User: How does this 69-residue minibinder sit on its target, an acyl dehydratase from Propionibacteriaceae?

Target: MSPTSTRTPVPAAGHQVEVGTPLPQTTVHLTRADLIRYAGASGDLNPIHWSDRFAEAIGMPGVVAHGMFTMALAVKTVTDWVGDPGAVRACSTRFTRPVVVDELDGVDVVFTGAVSAVEGRRVTVTVEAVSGGVKVLGATRVEVERA

Starting binder: EKKSLEEKFDDDDFTVIIRREMFDDGEIEFSLRITPRQSKKFISSSTLADLIVFDLGQAHREFQKLLNQ

Expert: The binder's third strand pairs with a target strand, forming backbone hydrogen bonds to target Arg89, Cys91, Thr93 and Phe95. Its helix rests against target Met68, Pro85 and Gly86. All structures and binding effects here are computed, and none has been tested experimentally. Residues are the binder's unless marked as the target's.

User: Is the mutant with leucine in place of both Glu29 and Arg33, and threonine in place of Ala59, a poorer binder?

Expert: Yes, it is predicted to be far poorer. Glu29 originally lies against target Arg94, and Arg33 forms a salt bridge with target Glu143. Losing those charges may matter, but the mutant cannot be placed reliably.

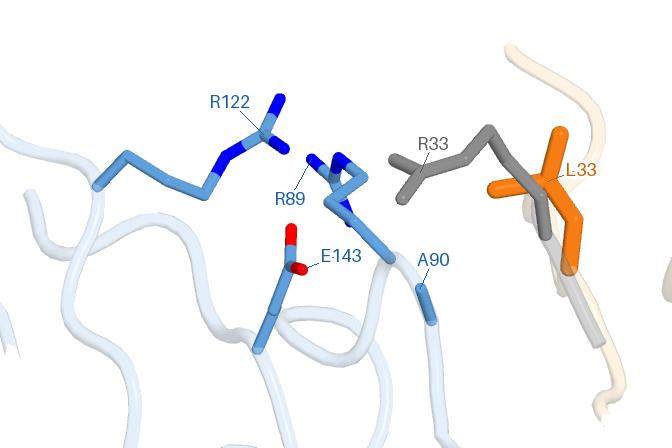
Leucine in place of Arg33 near target Arg122 and Glu143, with the old side chain gray, the new one orange and target residues blue. In every panel, a dashed line is a polar contact in that particular model; a bond that most other predictions lack is treated as absent in the text.

User: Does binding improve with tyrosine in place of Arg33 and phenylalanine in place of Gln64?

Expert: No, predicted binding is worse. Tyrosine cannot keep the salt bridge to target Glu143, while Gln64 has no stable contact to lose. An uncertain pose leaves the cause open.

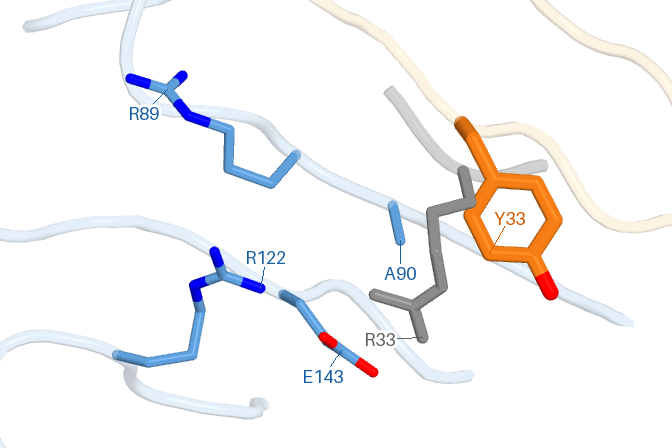
Tyrosine in place of Arg33, near target Ala90 and Glu143.

User: If the binder carried alanine in place of Phe30 and asparagine in place of both Phe42 and His60, would binding get stronger?

Expert: Yes, it is expected to, making this the best design so far. Ala30 keeps the backbone bond to target Thr93 and still touches target Met68 and Phe95. Asn60 gains a hydrogen bond to target Asp44, and Val53 reaches target Ser42, although Arg33's salt bridge goes. Asn42 makes no lasting contact. A smaller residue 30 may let the helix settle closer, but no edit is tested alone.

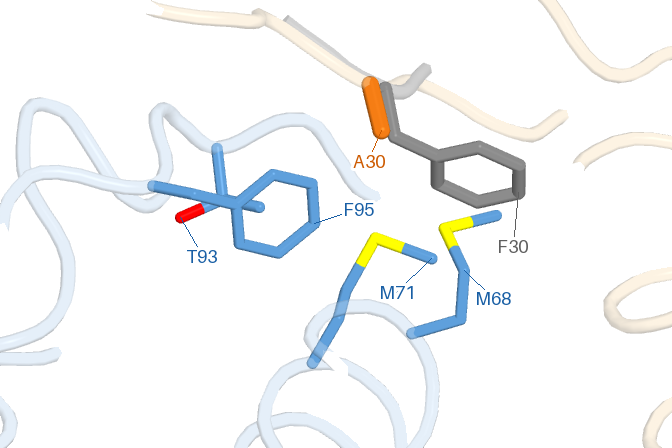
Alanine in place of Phe30, near target Met68, Met71 and Phe95.

User: With glutamate in place of Ala30 and valine in place of Ile34, is binding tightened or loosened?

Expert: Greatly loosened, by the prediction, with no dependable pose. Glutamate probably suits the nonpolar patch at target Met68 and Phe95 poorly, and valine shortens a side chain that meets target Val88 and Arg89.

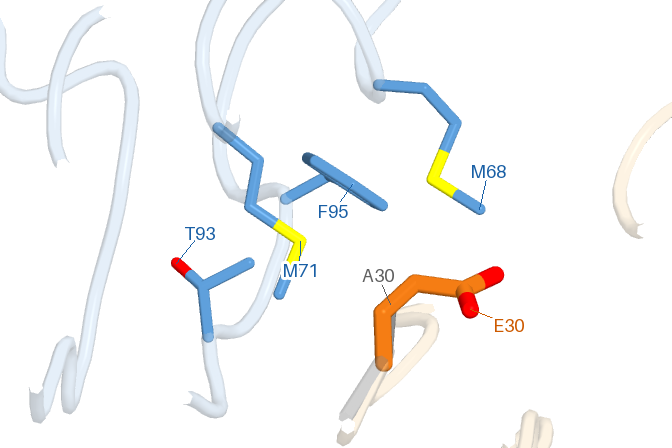
Glutamate in place of Ala30, near target Met68 and Phe95.

User: What do lysine in place of Arg37 and leucine in place of Ile43 do to the strength of the complex?

Expert: Nothing notable is predicted, so the mutant is set aside. Both are conservative loop edits, and only Leu43 grazes the target, at its Gly86.

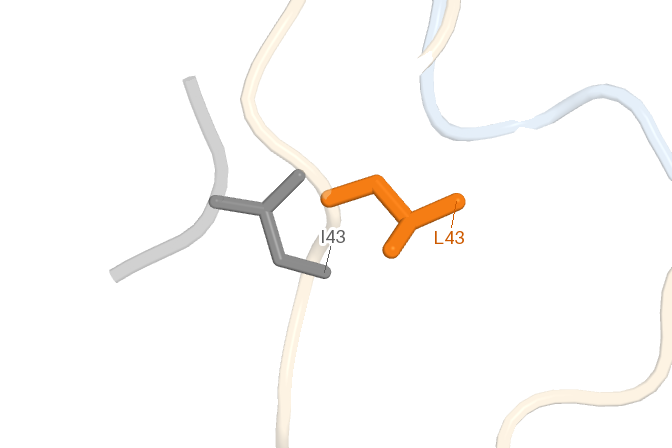
Leucine in place of Ile43, with no target residue close enough to draw.

User: Is the mutant with threonine in place of Ile28 and lysine in place of Arg37 a poorer binder than the best design so far?

Expert: No, it is predicted to be better, and both edits stay. Thr28 keeps the backbone bond to target Phe95 but loses the packing there, and Lys37 has no stable contact. The gain may arise elsewhere: Asp25 forms a salt bridge with target Arg94, Ala30 reaches target Met71, and Asn60 meets target Met68.

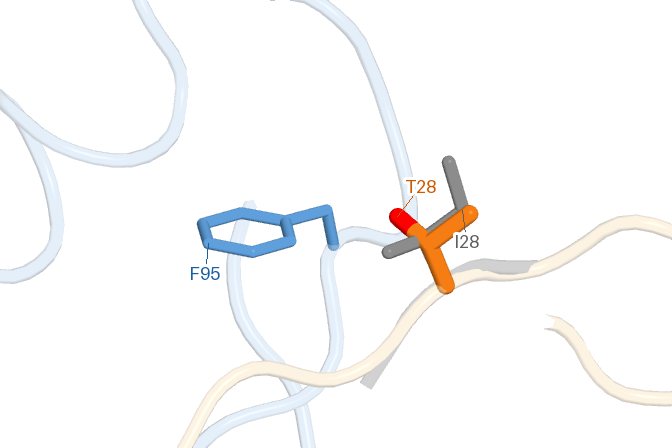
Threonine in place of Ile28, beside target Phe95.

User: Does it bind better with leucine in place of Ile43, arginine in place of Phe54 and glutamate in place of Gln64?

Expert: Yes, modelled binding improves, and all three carry forward. Glu64 adds a hydrogen bond to target Asn46, perhaps outweighing repulsion from target Asp44. Residue 54 still only brushes target Ala41 and Ser42, and Leu43 has no steady partner.

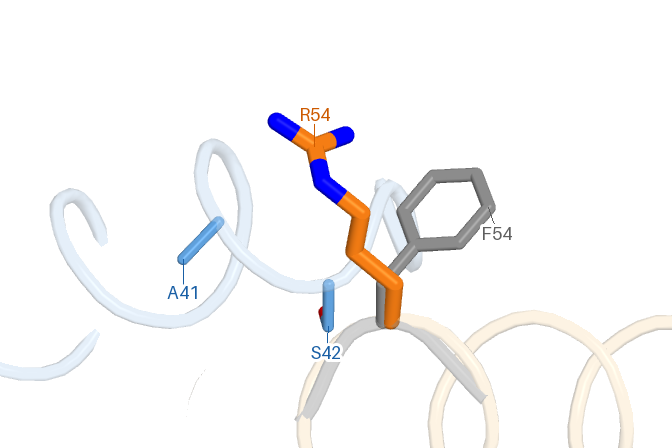
Arginine in place of Phe54, near target Ala41 and Ser42.

User: Would binding strengthen with tyrosine in place of Ile18, leucine in place of Arg20 and alanine in place of Val53?

Expert: No, it is predicted to weaken sharply. Residues 18 and 20 lose touch with target Met68. Val53 nestles against target Tyr38, Ala41 and Ser42, whereas alanine merely grazes target Ala72, suggesting the helix loses an anchor.

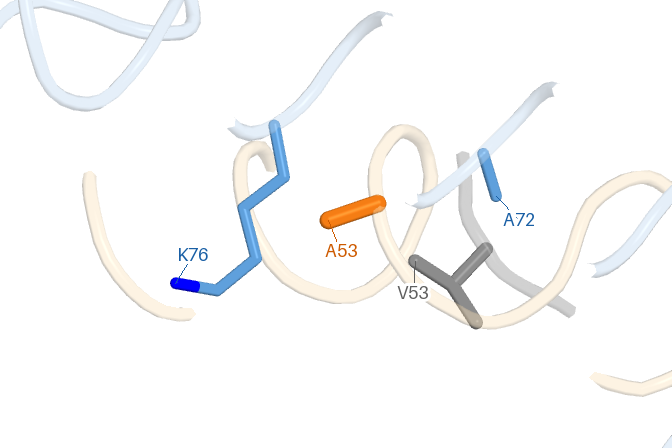
Alanine in place of Val53, near target Ala72 and Lys76, with the old binder laid onto the new pose.

User: Do arginine in place of Asp11 and glutamine in place of Arg20 tighten or loosen binding?

Expert: They tighten it in the model, and both are kept. Residue 11 has no stable contact either way, Gln20 still lies against target Met68, and Thr28 now packs against target Phe95. A neutral side chain may suit that methionine better than a charged one.

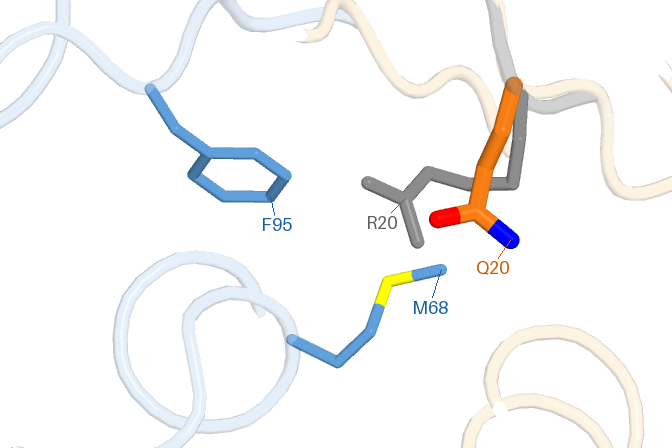
Glutamine in place of Arg20, near target Met68 and Phe95.

User: What do leucine in place of Ala30 and glycine in place of Leu32 do to the complex?

Expert: They are predicted to weaken it greatly. Both backbone bonds survive and Leu30 reaches target Met71, but Gln20 loses target Met68 and Leu56 loses target Met71. Leucine may crowd its neighbours, while flexible glycine may destabilize the strand.

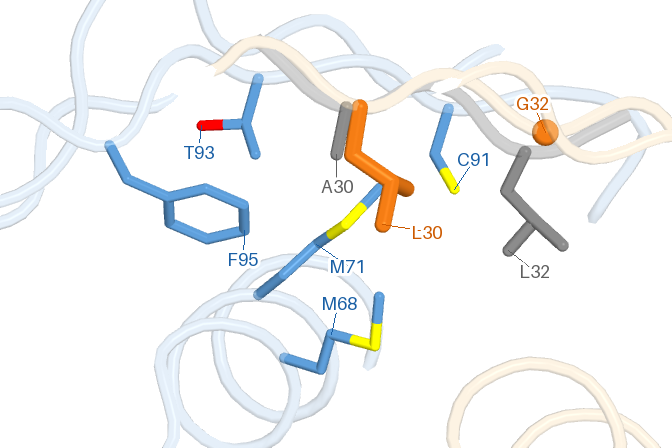
Leucine in place of Ala30 and glycine in place of Leu32, near target Met68, Met71 and Cys91.

User: Is the mutant with tryptophan in place of Glu27, methionine in place of Ser45 and serine in place of Leu56 a poorer binder?

Expert: Yes, it is computed to be poorer. Both Glu27's and Asp25's salt bridges to target Arg94 vanish, as does Ser45's hydrogen bond to target Asp84. Ser56 touches target Met68 but misses target Met71. Any of these losses could contribute.

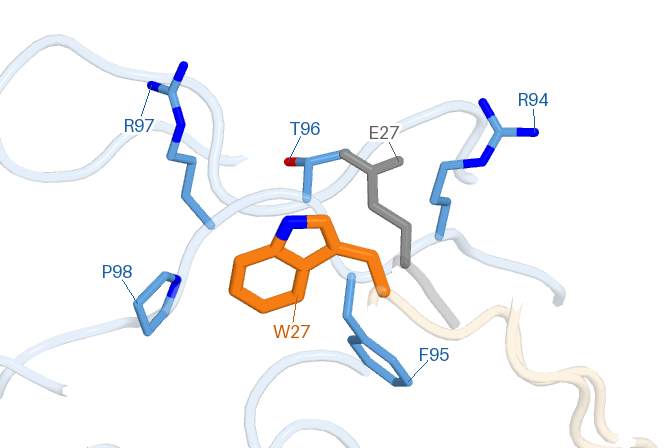
Tryptophan in place of Glu27, near target Arg94 and Thr96.

User: Is binding better with phenylalanine in place of Gln20 and asparagine in place of Val53?

Expert: No, the prediction is worse. Phe20 retains contact with target Met68, but Asn53 keeps only target Tyr38 of valine's partners. A polar amide probably fits that spot less well.

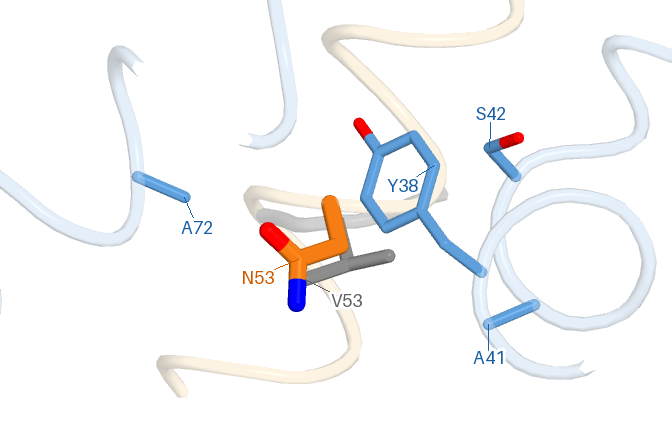
Asparagine in place of Val53, near target Tyr38, Ala41 and Ser42.

User: If it carried valine in place of Gly57, lysine in place of Arg61 and tyrosine in place of Glu64, would binding get stronger?

Expert: No, much weaker binding is expected. Val57 presses against target Ser42, residue 61 leaves target Asp44, and the hydrogen bond to target Asn46 disappears. Added bulk where glycine sits may displace the helix.

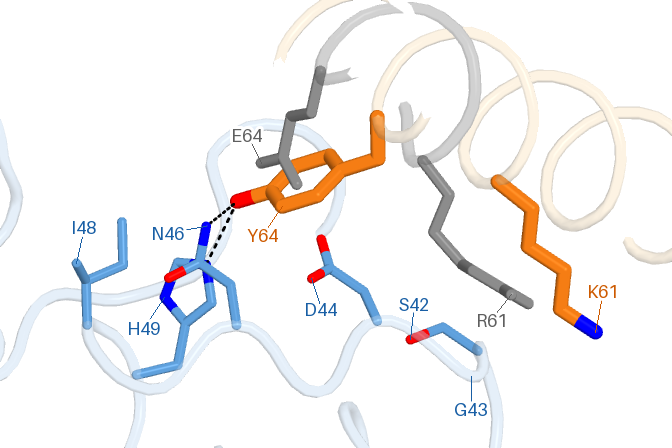
Tyrosine in place of Glu64 and lysine in place of Arg61, near target Asp44 and Asn46.

User: With tryptophan in place of Phe23 and arginine in place of Glu29, is binding tightened or loosened?

Expert: Seemingly neither, in the model, and the edits are not kept. Target Arg94 loses Phe23's packing and its salt bridges with Asp25 and Glu29, and now faces a positive charge. The contacts do not explain this tolerance.

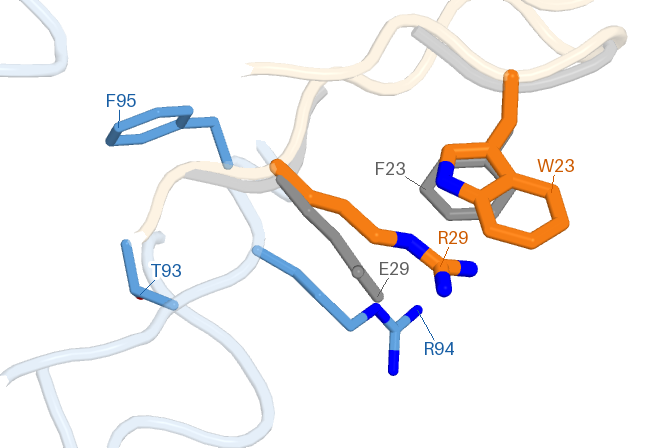
Arginine in place of Glu29 and tryptophan in place of Phe23, near target Arg94.

User: How do arginine in place of Glu27, valine in place of Leu56 and histidine in place of Gln58 affect the complex?

Expert: They weaken it, as modelled. Arg27 trades a salt bridge with target Arg94 for likely repulsion, and the shorter Val56 loses target Met71. Residue 58 still just skims target Ser42.

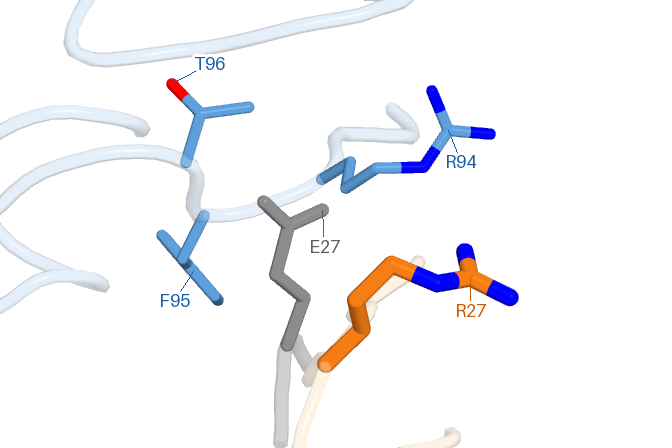
Arginine in place of Glu27, near target Arg94 and Thr96.

User: Is the mutant with arginine in place of both Glu29 and Ala30, and phenylalanine in place of Glu64, a poorer binder?

Expert: Yes, far poorer by prediction, and its placement is uncertain. Since Arg29 is tolerated in an earlier mutant, likelier causes are a large charged residue 30 beside target Met68 and Phe95, or losing Glu64's bond to target Asn46.

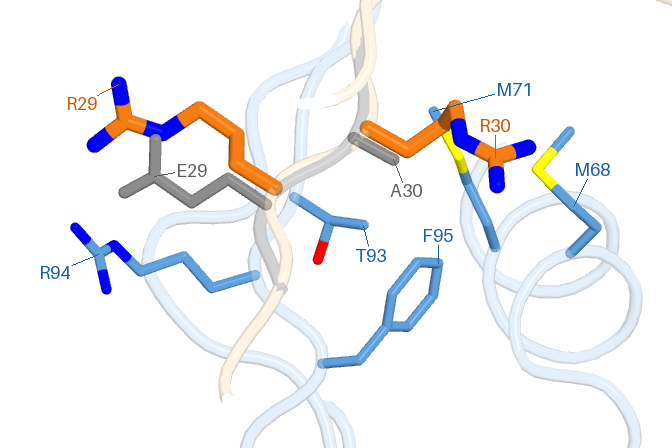
Arginine in place of both Ala30 and Glu29, near target Met68, Arg94 and Phe95.

User: Does it bind better with lysine in place of Arg19, methionine in place of Pro36 and valine in place of Leu48?

Expert: Yes, predicted binding is better, and these edits stay. Met36 lies against target Arg89 as proline does, Val48 eases away from target Gly86, and residue 19 still lacks a stable contact. Leu32 gains packing with target Cys91 and Ala49 with target Pro85, suggesting a closer fit.

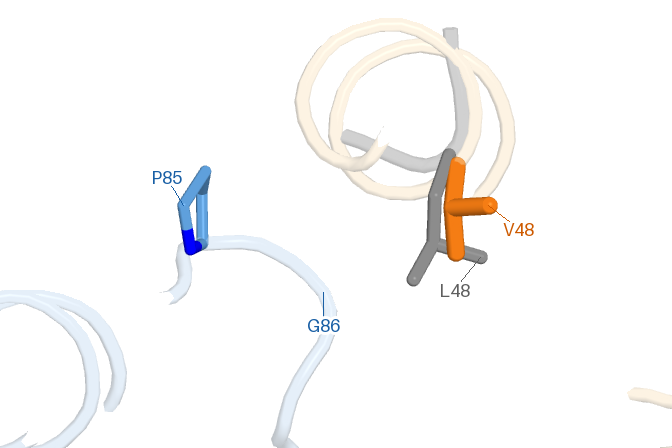
Valine in place of Leu48, near target Pro85 and Gly86.

User: Do glutamate in place of Asp10, threonine in place of Glu27 and lysine in place of Ser45 strengthen binding?

Expert: No, they are expected to weaken it. Thr27 offers target Arg94 a hydrogen bond instead of a salt bridge, and Lys45 loses serine's bond to target Asp84. Residue 10 has no steady partner in either form.

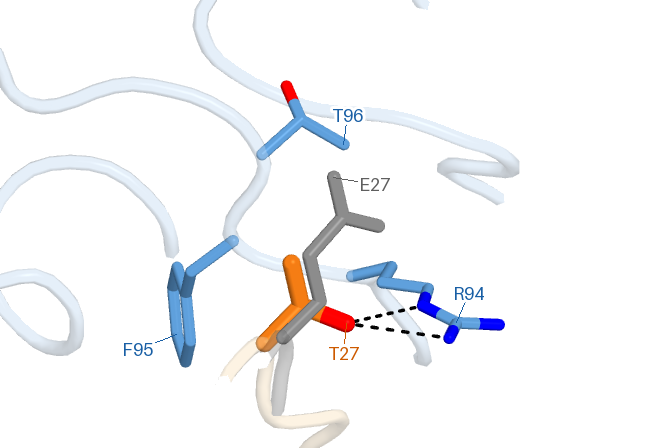
Threonine in place of Glu27, near target Arg94 and Thr96.

User: Which design comes out best overall?

Expert: The one that adds Lys19, Met36 and Val48 to the earlier kept edits, and it is predicted to bind far better than the start, with a confidently modelled interface.

Final binder: EKKSLEEKFDRDDFTVIIKQEMFDDGETEASLRITMKQSKKNLSSSTVADLIVRDLGQANREFEKLLNQ

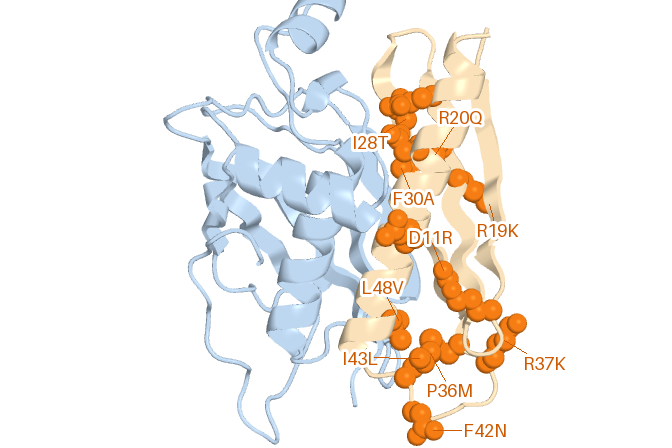
The final complex, with the target pale blue, the binder pale orange and side chains that differ from the start as orange spheres.

User: What does this target want from a binder?

Expert: The predictions favor a strand whose residues 28, 30, 32 and 34 pair with the target's backbone, with small alanine at 30 and nonpolar side chains at 32 and 34. They favor acidic residues around target Arg94, especially Glu27, and neutral Gln20 beside target Met68. Along the helix, they favor nonpolar Val53 against target Tyr38 and Leu56 against target Met68 and Met71, while Ser45, Asn60 and Glu64 hydrogen-bond to target Asp84, Asp44 and Asn46, respectively.

Because edits come in groups, individual roles remain inferences. Still, the predictions argue against charge or bulk at 30, glycine at 32, smaller or polar residues at 53 and 56, and giving up the acid at 27 or the hydrogen bonds at 45 and 64.